Q: The target is a PEGA domain-containing protein from Flavobacteriaceae: MKKILLLLCLFPFLMANQCNDDDDNGQVNCTQEARAGLNVTVHDAVTHAVLTESVTVVATEGTYIETLELIPGSDIFSGAWERQGSYVLTVSKEGYQTYTSETIVVTADVCHVIPQNVMVQLVPQ

The starting nanobody, numbered sequentially, is: EVQLQASGGGLVQPGGSLRLSCAASGIIVSENIMSWYRQAPGKQREVVATITSTGETFYQDSVEGRFTISRDMAKNTVYLQMNSLKPEDTAVYFCNALLLGIGPLMYWGQGTQVTVSS

This is the structural model for those sequences.
Amino acid sequence: MKKILLLLCLFPFLMANQCNDDDDNGQVNCTQEARAGLNVTVHDAVTHAVLTESVTVVATEGTYIETLELIPGSDIFSGAWERQGSYVLTVSKEGYQTYTSETIVVTADVCHVIPQNVMVQLVPQ
Amino acid sequence: EVQLQASGGGLVQPGGSLRLSCAASGIIVSENIMSWYRQAPGKQREVVATITSTGETFYQDSVEGRFTISRDMAKNTVYLQMNSLKPEDTAVYFCNALLLGIGPLMYWGQGTQVTVSS
């Protein structure tokens, strides 16, 4: 939301503008892509090896439950695509203690969520 | 501006075949992760097939052996060849591009309807 329309009219860089900027009427034009609010990598806490096979990453916010999907060809489990919220992660894999995070807050600017990048270390049982 | 133009859907009998096409502009299909998703009525959108920048392919279990993802670099187009279609394949199919740069960025095309019924 542009509330500084009057100030922009006076900048020399924007001299083509009096009190109505360019072709806009205070409108913000957002980029068209979706961004993942949660981006999780998972490692063995002892060996530091990346863990992807048979790893389950679940984000919860009250009654909302989402299983984050491993991005093909990567080590990243992603989700909360353009969804703000206060999430708790639960990360599990057979042979490891289940990890539960503190609350992770995903906020947004006027256009997109601000991605939260989280590295989880799973402790072998 | 990224545009992903999906086409090729239609009505087909069980056991039939369709080929979906996703013509891309604003990105290069061989430089990004390209996927087909589908969404059946009342269900969540799910990934069906993926082709990575190196050409490695991945499939949902229920379609493996029946569907083939491929690309044509000269036409900047991704395909989904769907064979041995079943009523459970009925869905809107979406082309998707995933860019990994400084963080995952996802672009969607418009859907194309696939209906498998006798």
């Amino acid at each position: 939301m542009k509330k500084i329309l009057l100030l922009l009219c006076l900048f020399p860089f924007l001299m083509a503008n009096q009190c109505n900027d360019d072709d806009d009427n205070g409108q913000v034009n957002c980029t068209q892509e979706a961004r993942a609010g949660l981006n999780v990598t998972v490692h063995d806490a002892v060996t530091h090896a990346v863990l992807t096979e048979s790893v389950t990453v679940v984000a919860t916010e009250g009654t909302y439950i989402e299983t984050l999907e491993l991005i093909p060809g990567s080590d990243i489990f992603s989700g909360a695509w353009e969804r703000q919220g206060s999430y708790v992660l639960t990360v599990s894999k057979e042979g490891y203690q289940t990890y539960t995070s503190e609350t992770i807050v995903v906020t947004a600017d006027v256009c997109h969520v601000i991605p939260q990048n989280v590295m989880v270390q799973l402790v072998p049982q | 501006e990224v545009q992903l133009q999906a086409s090729g859907g239609g009505l087909v009998q069980p056991g039939g075949s369709l080929r979906l096409s996703c013509a891309a502009s604003g990105i290069i299909v061989s430089e990004n992760i390209m996927s087909w998703y589908r969404q059946a009525p009342g269900k969540q959108r799910e990934v069906v097939a993926t082709i990575t920048s190196t050409g490695e392919t991945f499939y949902q279990d229920s379609v493996e052996g029946r569907f083939t993802i491929s690309r044509d670099m000269a036409k900047n187009t991704v395909y989904l060849q769907m064979n041995s279609l079943k009523p459970e394949d009925t869905a809107v199919y979406f082309c998707n591009a995933l860019l990994l740069g400084i963080g995952p960025l996802m672009y969607w095309g418009q859907g194309t309807q696939v209906t498998v019924s006798s």

Every structure and binding verdict here comes from computation rather than experiment.

The first trial is Tyr107Asn in the binder's CDR3. The parent sequence has no reliable pose, so Tyr107's partners are unknown. How would affinity compare?

A: It is predicted to be lower, so Tyr107 stays. The variant has no reliable pose either, leaving no contacts to explain why.

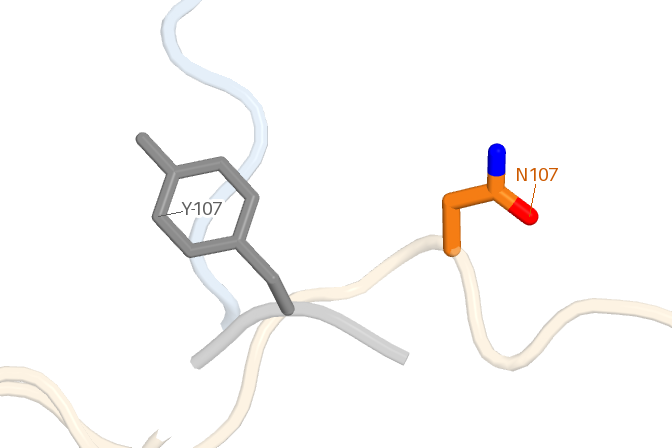
Tyr107Asn, with no target residue near enough to draw; close-ups show old side chains gray, new ones orange and target residues blue. Throughout, dashed lines are the polar contacts of just the one model drawn; the text follows the consensus of the predictions, so the two can differ.

Q: How should Thr52Ile, in CDR2 and also without known partners, rank against the parent sequence?

A: Above it in predicted binding, and the edit is kept. A pose emerges with Ile52 against target Pro72, whose nonpolar ring plausibly suits a hydrophobic neighbor.

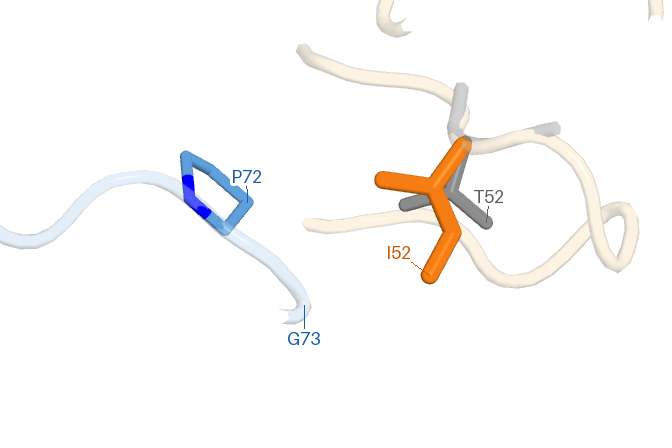
Thr52Ile with target Pro72 and Gly73.

Q: Ile33 in CDR1 grazes target Ile71 and Pro72, while Pro104 in CDR3 rests against target Asn39, Ile71 and Trp81. What do Ile33Val and Pro104Arg do to engagement?

A: They probably weaken it greatly and are dropped. The pose becomes uncertain. Arginine may be too large for that site, but the edits are not separated.

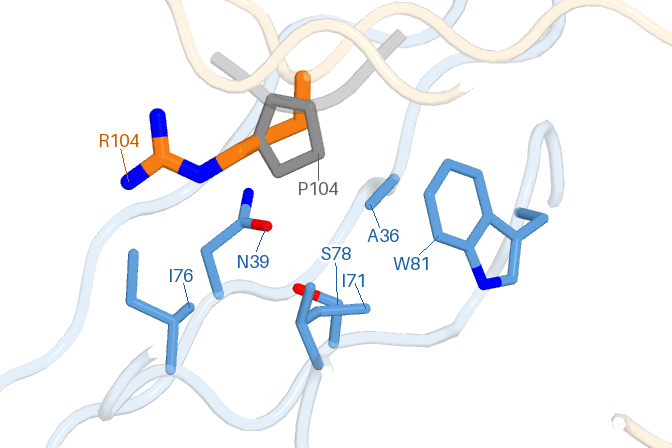
Pro104Arg with target Asn39, Ile71, Trp81 and neighbors.

Q: Tyr107 now lies against target Gln32 and Glu33. Would Ile33Gln with Tyr107Glu make a stronger or weaker candidate?

A: Much weaker, the prediction suggests, so neither stays. No dependable pose remains. Glutamate might repel target Glu33, though the binder's Gln33 could also contribute.

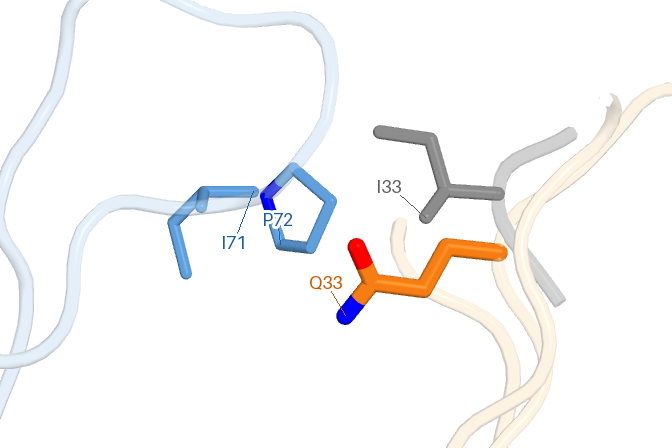
Ile33Gln with target Ile71 and Pro72.

Q: Phe58 in CDR2 touches target Pro72, and Ile102 in CDR3 has no steady partner. True or false: Phe58Glu with Ile102Asn changes binding very little.

A: False; predicted binding improves, and both are kept. Glu58 only brushes Pro72 and Asn102 has no steady partner, so the contacts do not explain the gain.

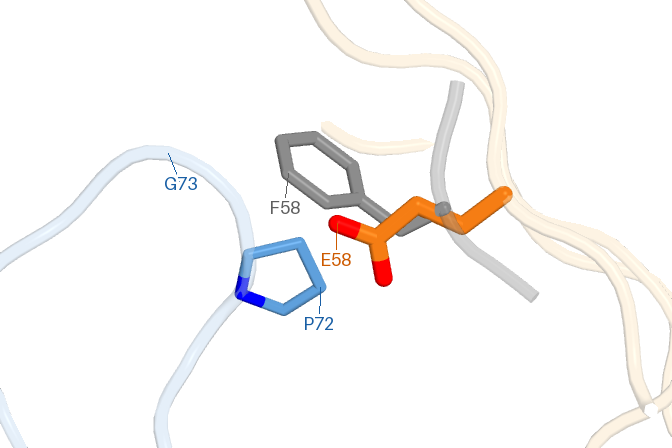
Phe58Glu with target Pro72 and Gly73.

Q: Would Ile52Tyr, changing the residue against target Pro72, outcompete the parent sequence?

A: No, it is predicted to lose, and Ile52 stays. Tyrosine still meets Pro72, but the pose shifts, with binder Ile33 gaining contact there and Thr50 losing it. The ring may be too bulky.

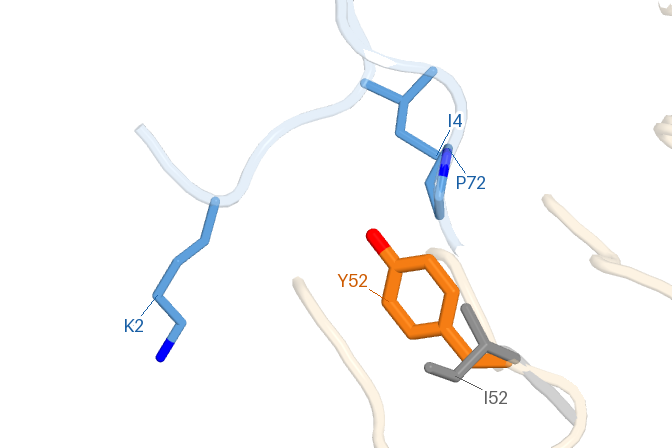
Ile52Tyr with target Lys2, Ile4 and Pro72.

Q: Imagine only Tyr107Met, replacing the ring beside target Gln32 and Glu33. How would affinity compare?

A: Modelled affinity is far lower, so Tyr107 remains. The pose is no longer trustworthy. A flexible chain may be a poor substitute for tyrosine's broad, polar-tipped ring.

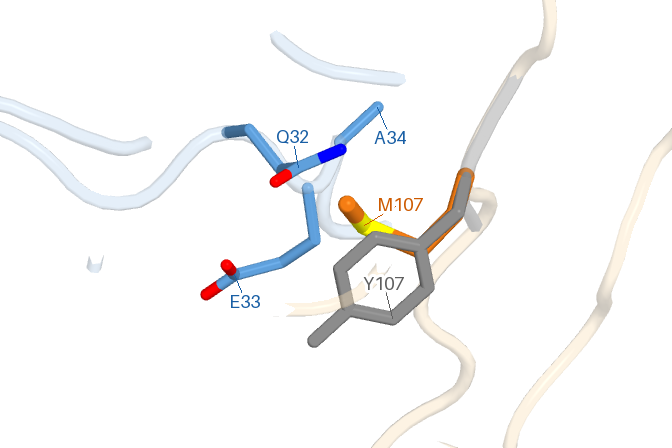
Tyr107Met with target Gln32, Glu33 and Ala34.

Q: Leu105 in CDR3 leans on target Glu33 and Arg35. Where should Leu105Ser rank?

A: Above the parent sequence in predicted binding, so it is adopted. Serine keeps both contacts and the pose shifts. Binder Pro104 gains a backbone hydrogen bond with target Ala36, while Val2 and Tyr107 lose target Gln32. A small polar residue may suit these charged neighbors and let the backbones approach.

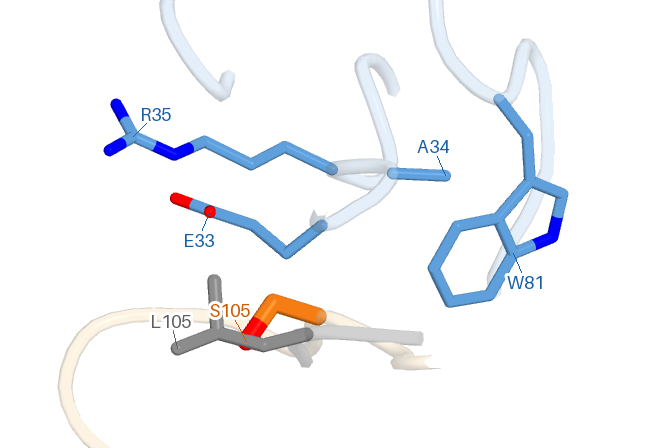
Leu105Ser with target Glu33, Ala34, Arg35 and Trp81.

Q: Glu58 now lacks a steady partner, and Pro104 touches target Asn39 and Ile71 besides bonding to Ala36. What follows from Glu58Gln with Pro104Thr?

A: Probably stronger engagement, and both carry forward. Thr104 retains the Ala36 bond, adds hydrogen bonds to target Asn39 and Ser78, and nestles against Ile71 and Trp81. Binder Asn102 bonds to target Asn117, though Leu98 and Leu100 lose Ile71. Gln58 still has no steady partner, so threonine is the likelier contributor.

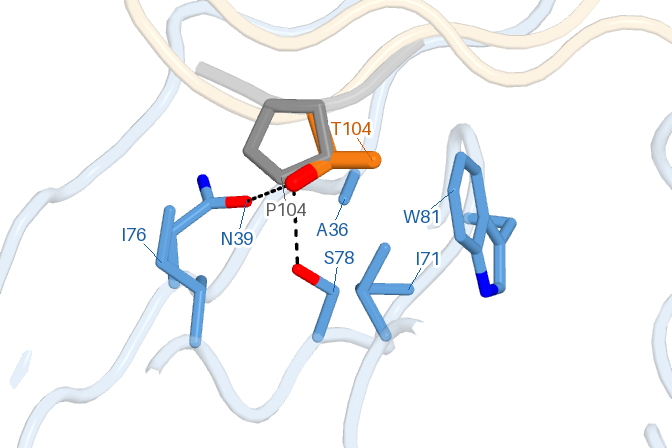
Pro104Thr with target Ala36, Asn39, Ser78 and neighbors.

Q: Leu98 in CDR3 touches target Trp81, and Thr104 holds those hydrogen bonds. Is Leu98Asp with Thr104Trp a stronger or weaker candidate?

A: Far weaker in the model, and both are discarded. No credible pose survives. A charge beside Trp81, a bulky ring replacing threonine, or both could be responsible.

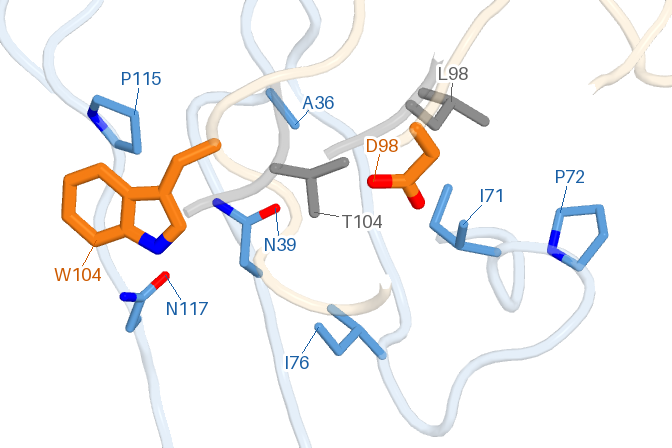
Thr104Trp and Leu98Asp with target Asn39, Ile71 and neighbors.

Q: Ile52 now touches target Pro72 and Gly73. True or false: the reversion Ile52Thr changes binding very little.

A: True, as predicted, and the parent sequence stands. Threonine keeps both contacts, and in a shifted pose binder Leu98 regains target Ile71. With CDR3 better anchored, either compact, branched residue may suffice.

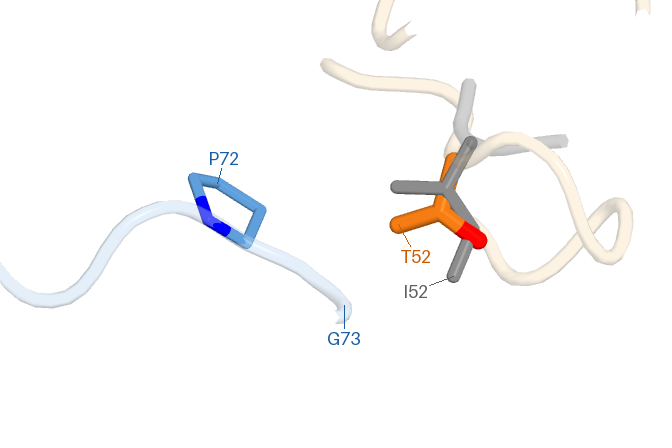
Ile52Thr with target Pro72 and Gly73.

Q: Would Thr104Pro, replacing the residue bonded to target Ala36, Asn39 and Ser78, outcompete the parent sequence?

A: No, it is expected to lose, so Thr104 stays. The pose shifts, and only the Ala36 bond survives among those three; binder Asn102 also loses target Asn117. Proline lacks threonine's hydroxyl and backbone NH, and added packing elsewhere apparently cannot compensate.

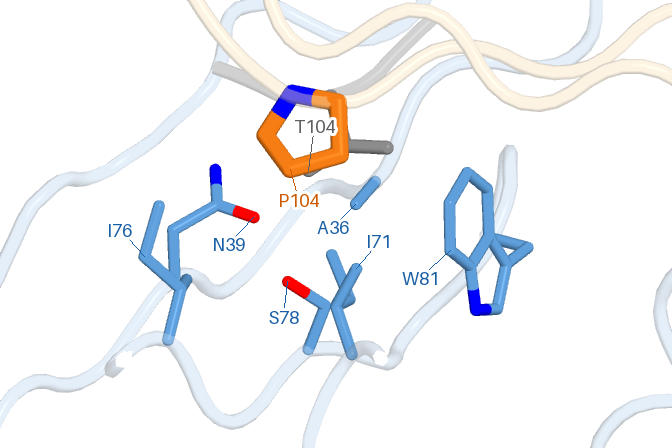
Thr104Pro with target Ala36, Asn39, Ser78 and neighbors.

Q: Ser105 now hydrogen-bonds to target Glu33, next to Thr104's network. How would affinity compare with Thr104Ser and Ser105Ala?

A: It is computed to be lower, and neither is kept. Ser104 loses target Ile71 and its side-chain bond to Asn39. Ala105 cannot keep the Glu33 bond, and binder Tyr107 loses its own. Threonine's methyl and serine's hydroxyl may both matter.

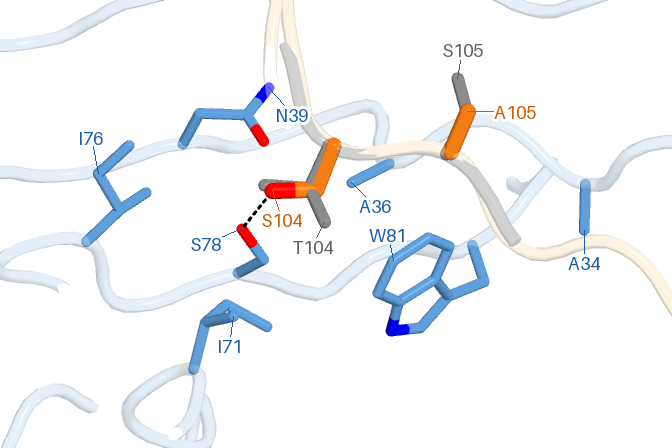
Thr104Ser and Ser105Ala with target Ala34, Asn39, Ile71 and neighbors.

Q: Leu100 in CDR3 skims target Ile71, Ser74 and Ile76. How should Leu100Ser rank when paired with Ser105Tyr, at the Glu33 contact?

A: Far below the parent sequence in predicted binding, so both go. Ser100 remains peripheral, while Tyr105 lies against target Arg35 without the Glu33 bond. The pose shifts and binder Tyr107 loses target Gln32 and its Glu33 bond. Bulk at 105 is a plausible but unisolated cause.

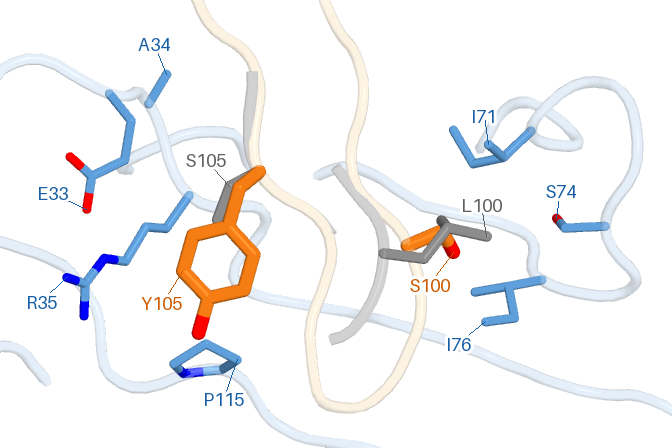
Ser105Tyr and Leu100Ser with target Glu33, Arg35, Ile71 and neighbors.

Q: Thr50 in CDR2 sits against target Pro72. What does Thr50Lys do to engagement?

A: It probably weakens it sharply, and Thr50 stays. Lysine still reaches Pro72, but the pose moves. A long, charged chain may fit this nonpolar contact poorly.

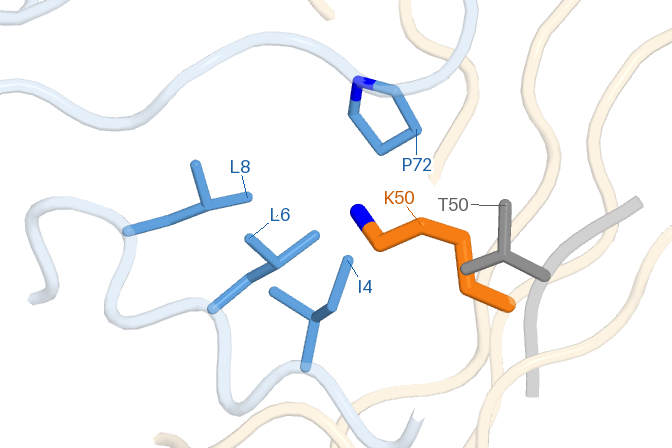
Thr50Lys with target Ile4, Leu6, Leu8 and Pro72.

Q: Met106 in CDR3 pairs its backbone with target Ala34 and touches Trp81. Is Met106Phe, with Thr50Tyr beside target Pro72, a stronger or weaker candidate?

A: Much weaker, by prediction, and both are dropped. Both positions keep their contacts, though binder Ile33 loses Pro72. Crowding is possible, but the contacts say little about so large a decline.

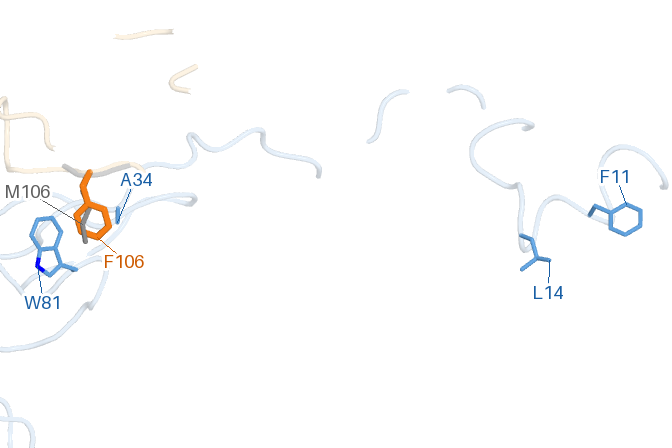
Met106Phe with target Phe11, Leu14, Ala34 and Trp81.

Q: True or false: Ile52Lys, at the contact with target Pro72 and Gly73, changes binding very little.

A: False; predicted binding deteriorates greatly, so Ile52 remains. Lysine keeps both contacts and binder Leu100 gains target Ser74, but Thr50 loses Pro72. Like tyrosine, lysine may be too long here, and it adds a charge.

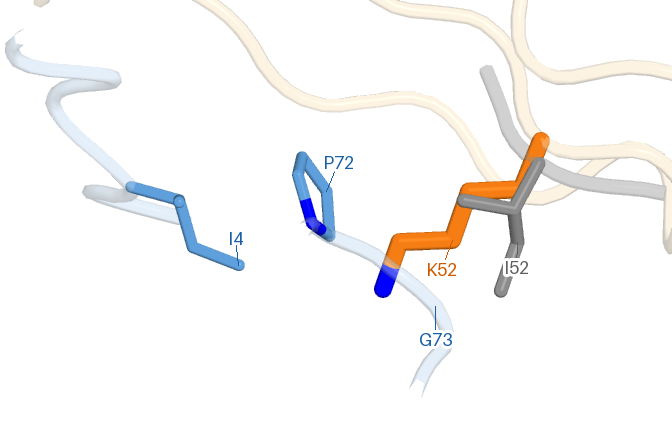
Ile52Lys with target Ile4, Pro72 and Gly73.

Q: Binder Ile33 rests on target Pro72, while Gln58 has no steady partner. Would Ile33Tyr with Gln58Trp outcompete the parent sequence?

A: No, it is predicted to lose heavily, and neither is adopted. Its pose cannot be trusted. Large rings may crowd the area around Pro72, though either edit could be responsible.

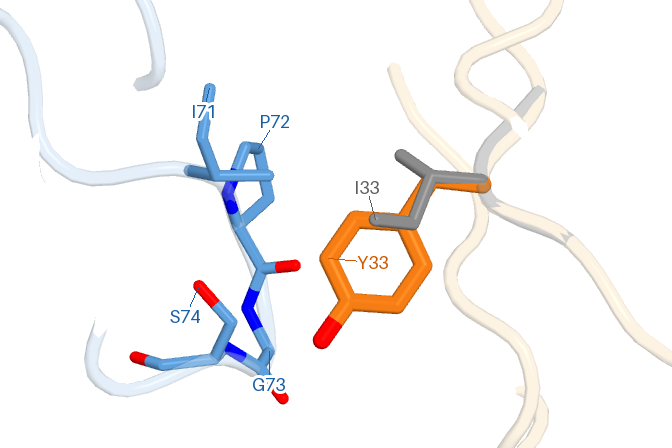
Ile33Tyr with target Ile71, Pro72, Gly73 and Ser74.

Q: Which design is best overall?

A: The one carrying Thr52Ile, Phe58Gln, Ile102Asn, Pro104Thr and Leu105Ser. It has a confidently modelled interface and far better predicted binding than the start: EVQLQASGGGLVQPGGSLRLSCAASGIIVSENIMSWYRQAPGKQREVVATIISTGETQYQDSVEGRFTISRDMAKNTVYLQMNSLKPEDTAVYFCNALLLGNGTSMYWGQGTQVTVSS

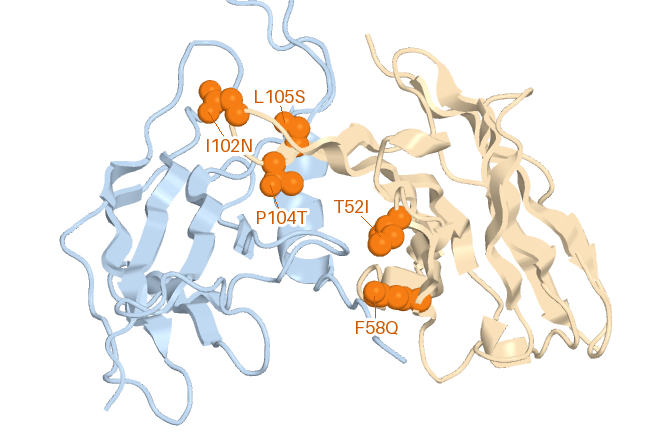
The final complex, with the target pale blue, the binder pale orange and changed side chains as orange spheres.

Q: What does this target want from a binder?

A: The predictions favor a CDR3 that pairs its backbone with target Ala34 and Ala36, through binder positions 106 and 104. Threonine suits 104, hydrogen-bonding to target Asn39 and Ser78 while touching Ile71 and Trp81. A small polar residue at 105 and tyrosine at 107 engage target Glu33. Binder Leu98 and Met106 offer nonpolar contact to target Trp81, while Asn102 bonds to target Asn117 and framework Trp108 touches target Met15.

Around target Pro72, the predictions favor compact, branched, uncharged side chains: isoleucine at binder position 33, threonine at 50, and either at 52. They disfavor lysine at 50 or 52, tyrosine at 52, proline at 104 and replacing Tyr107. Bulky residues at 33, 50, 104 and 105 also look risky, though that evidence comes only from paired edits.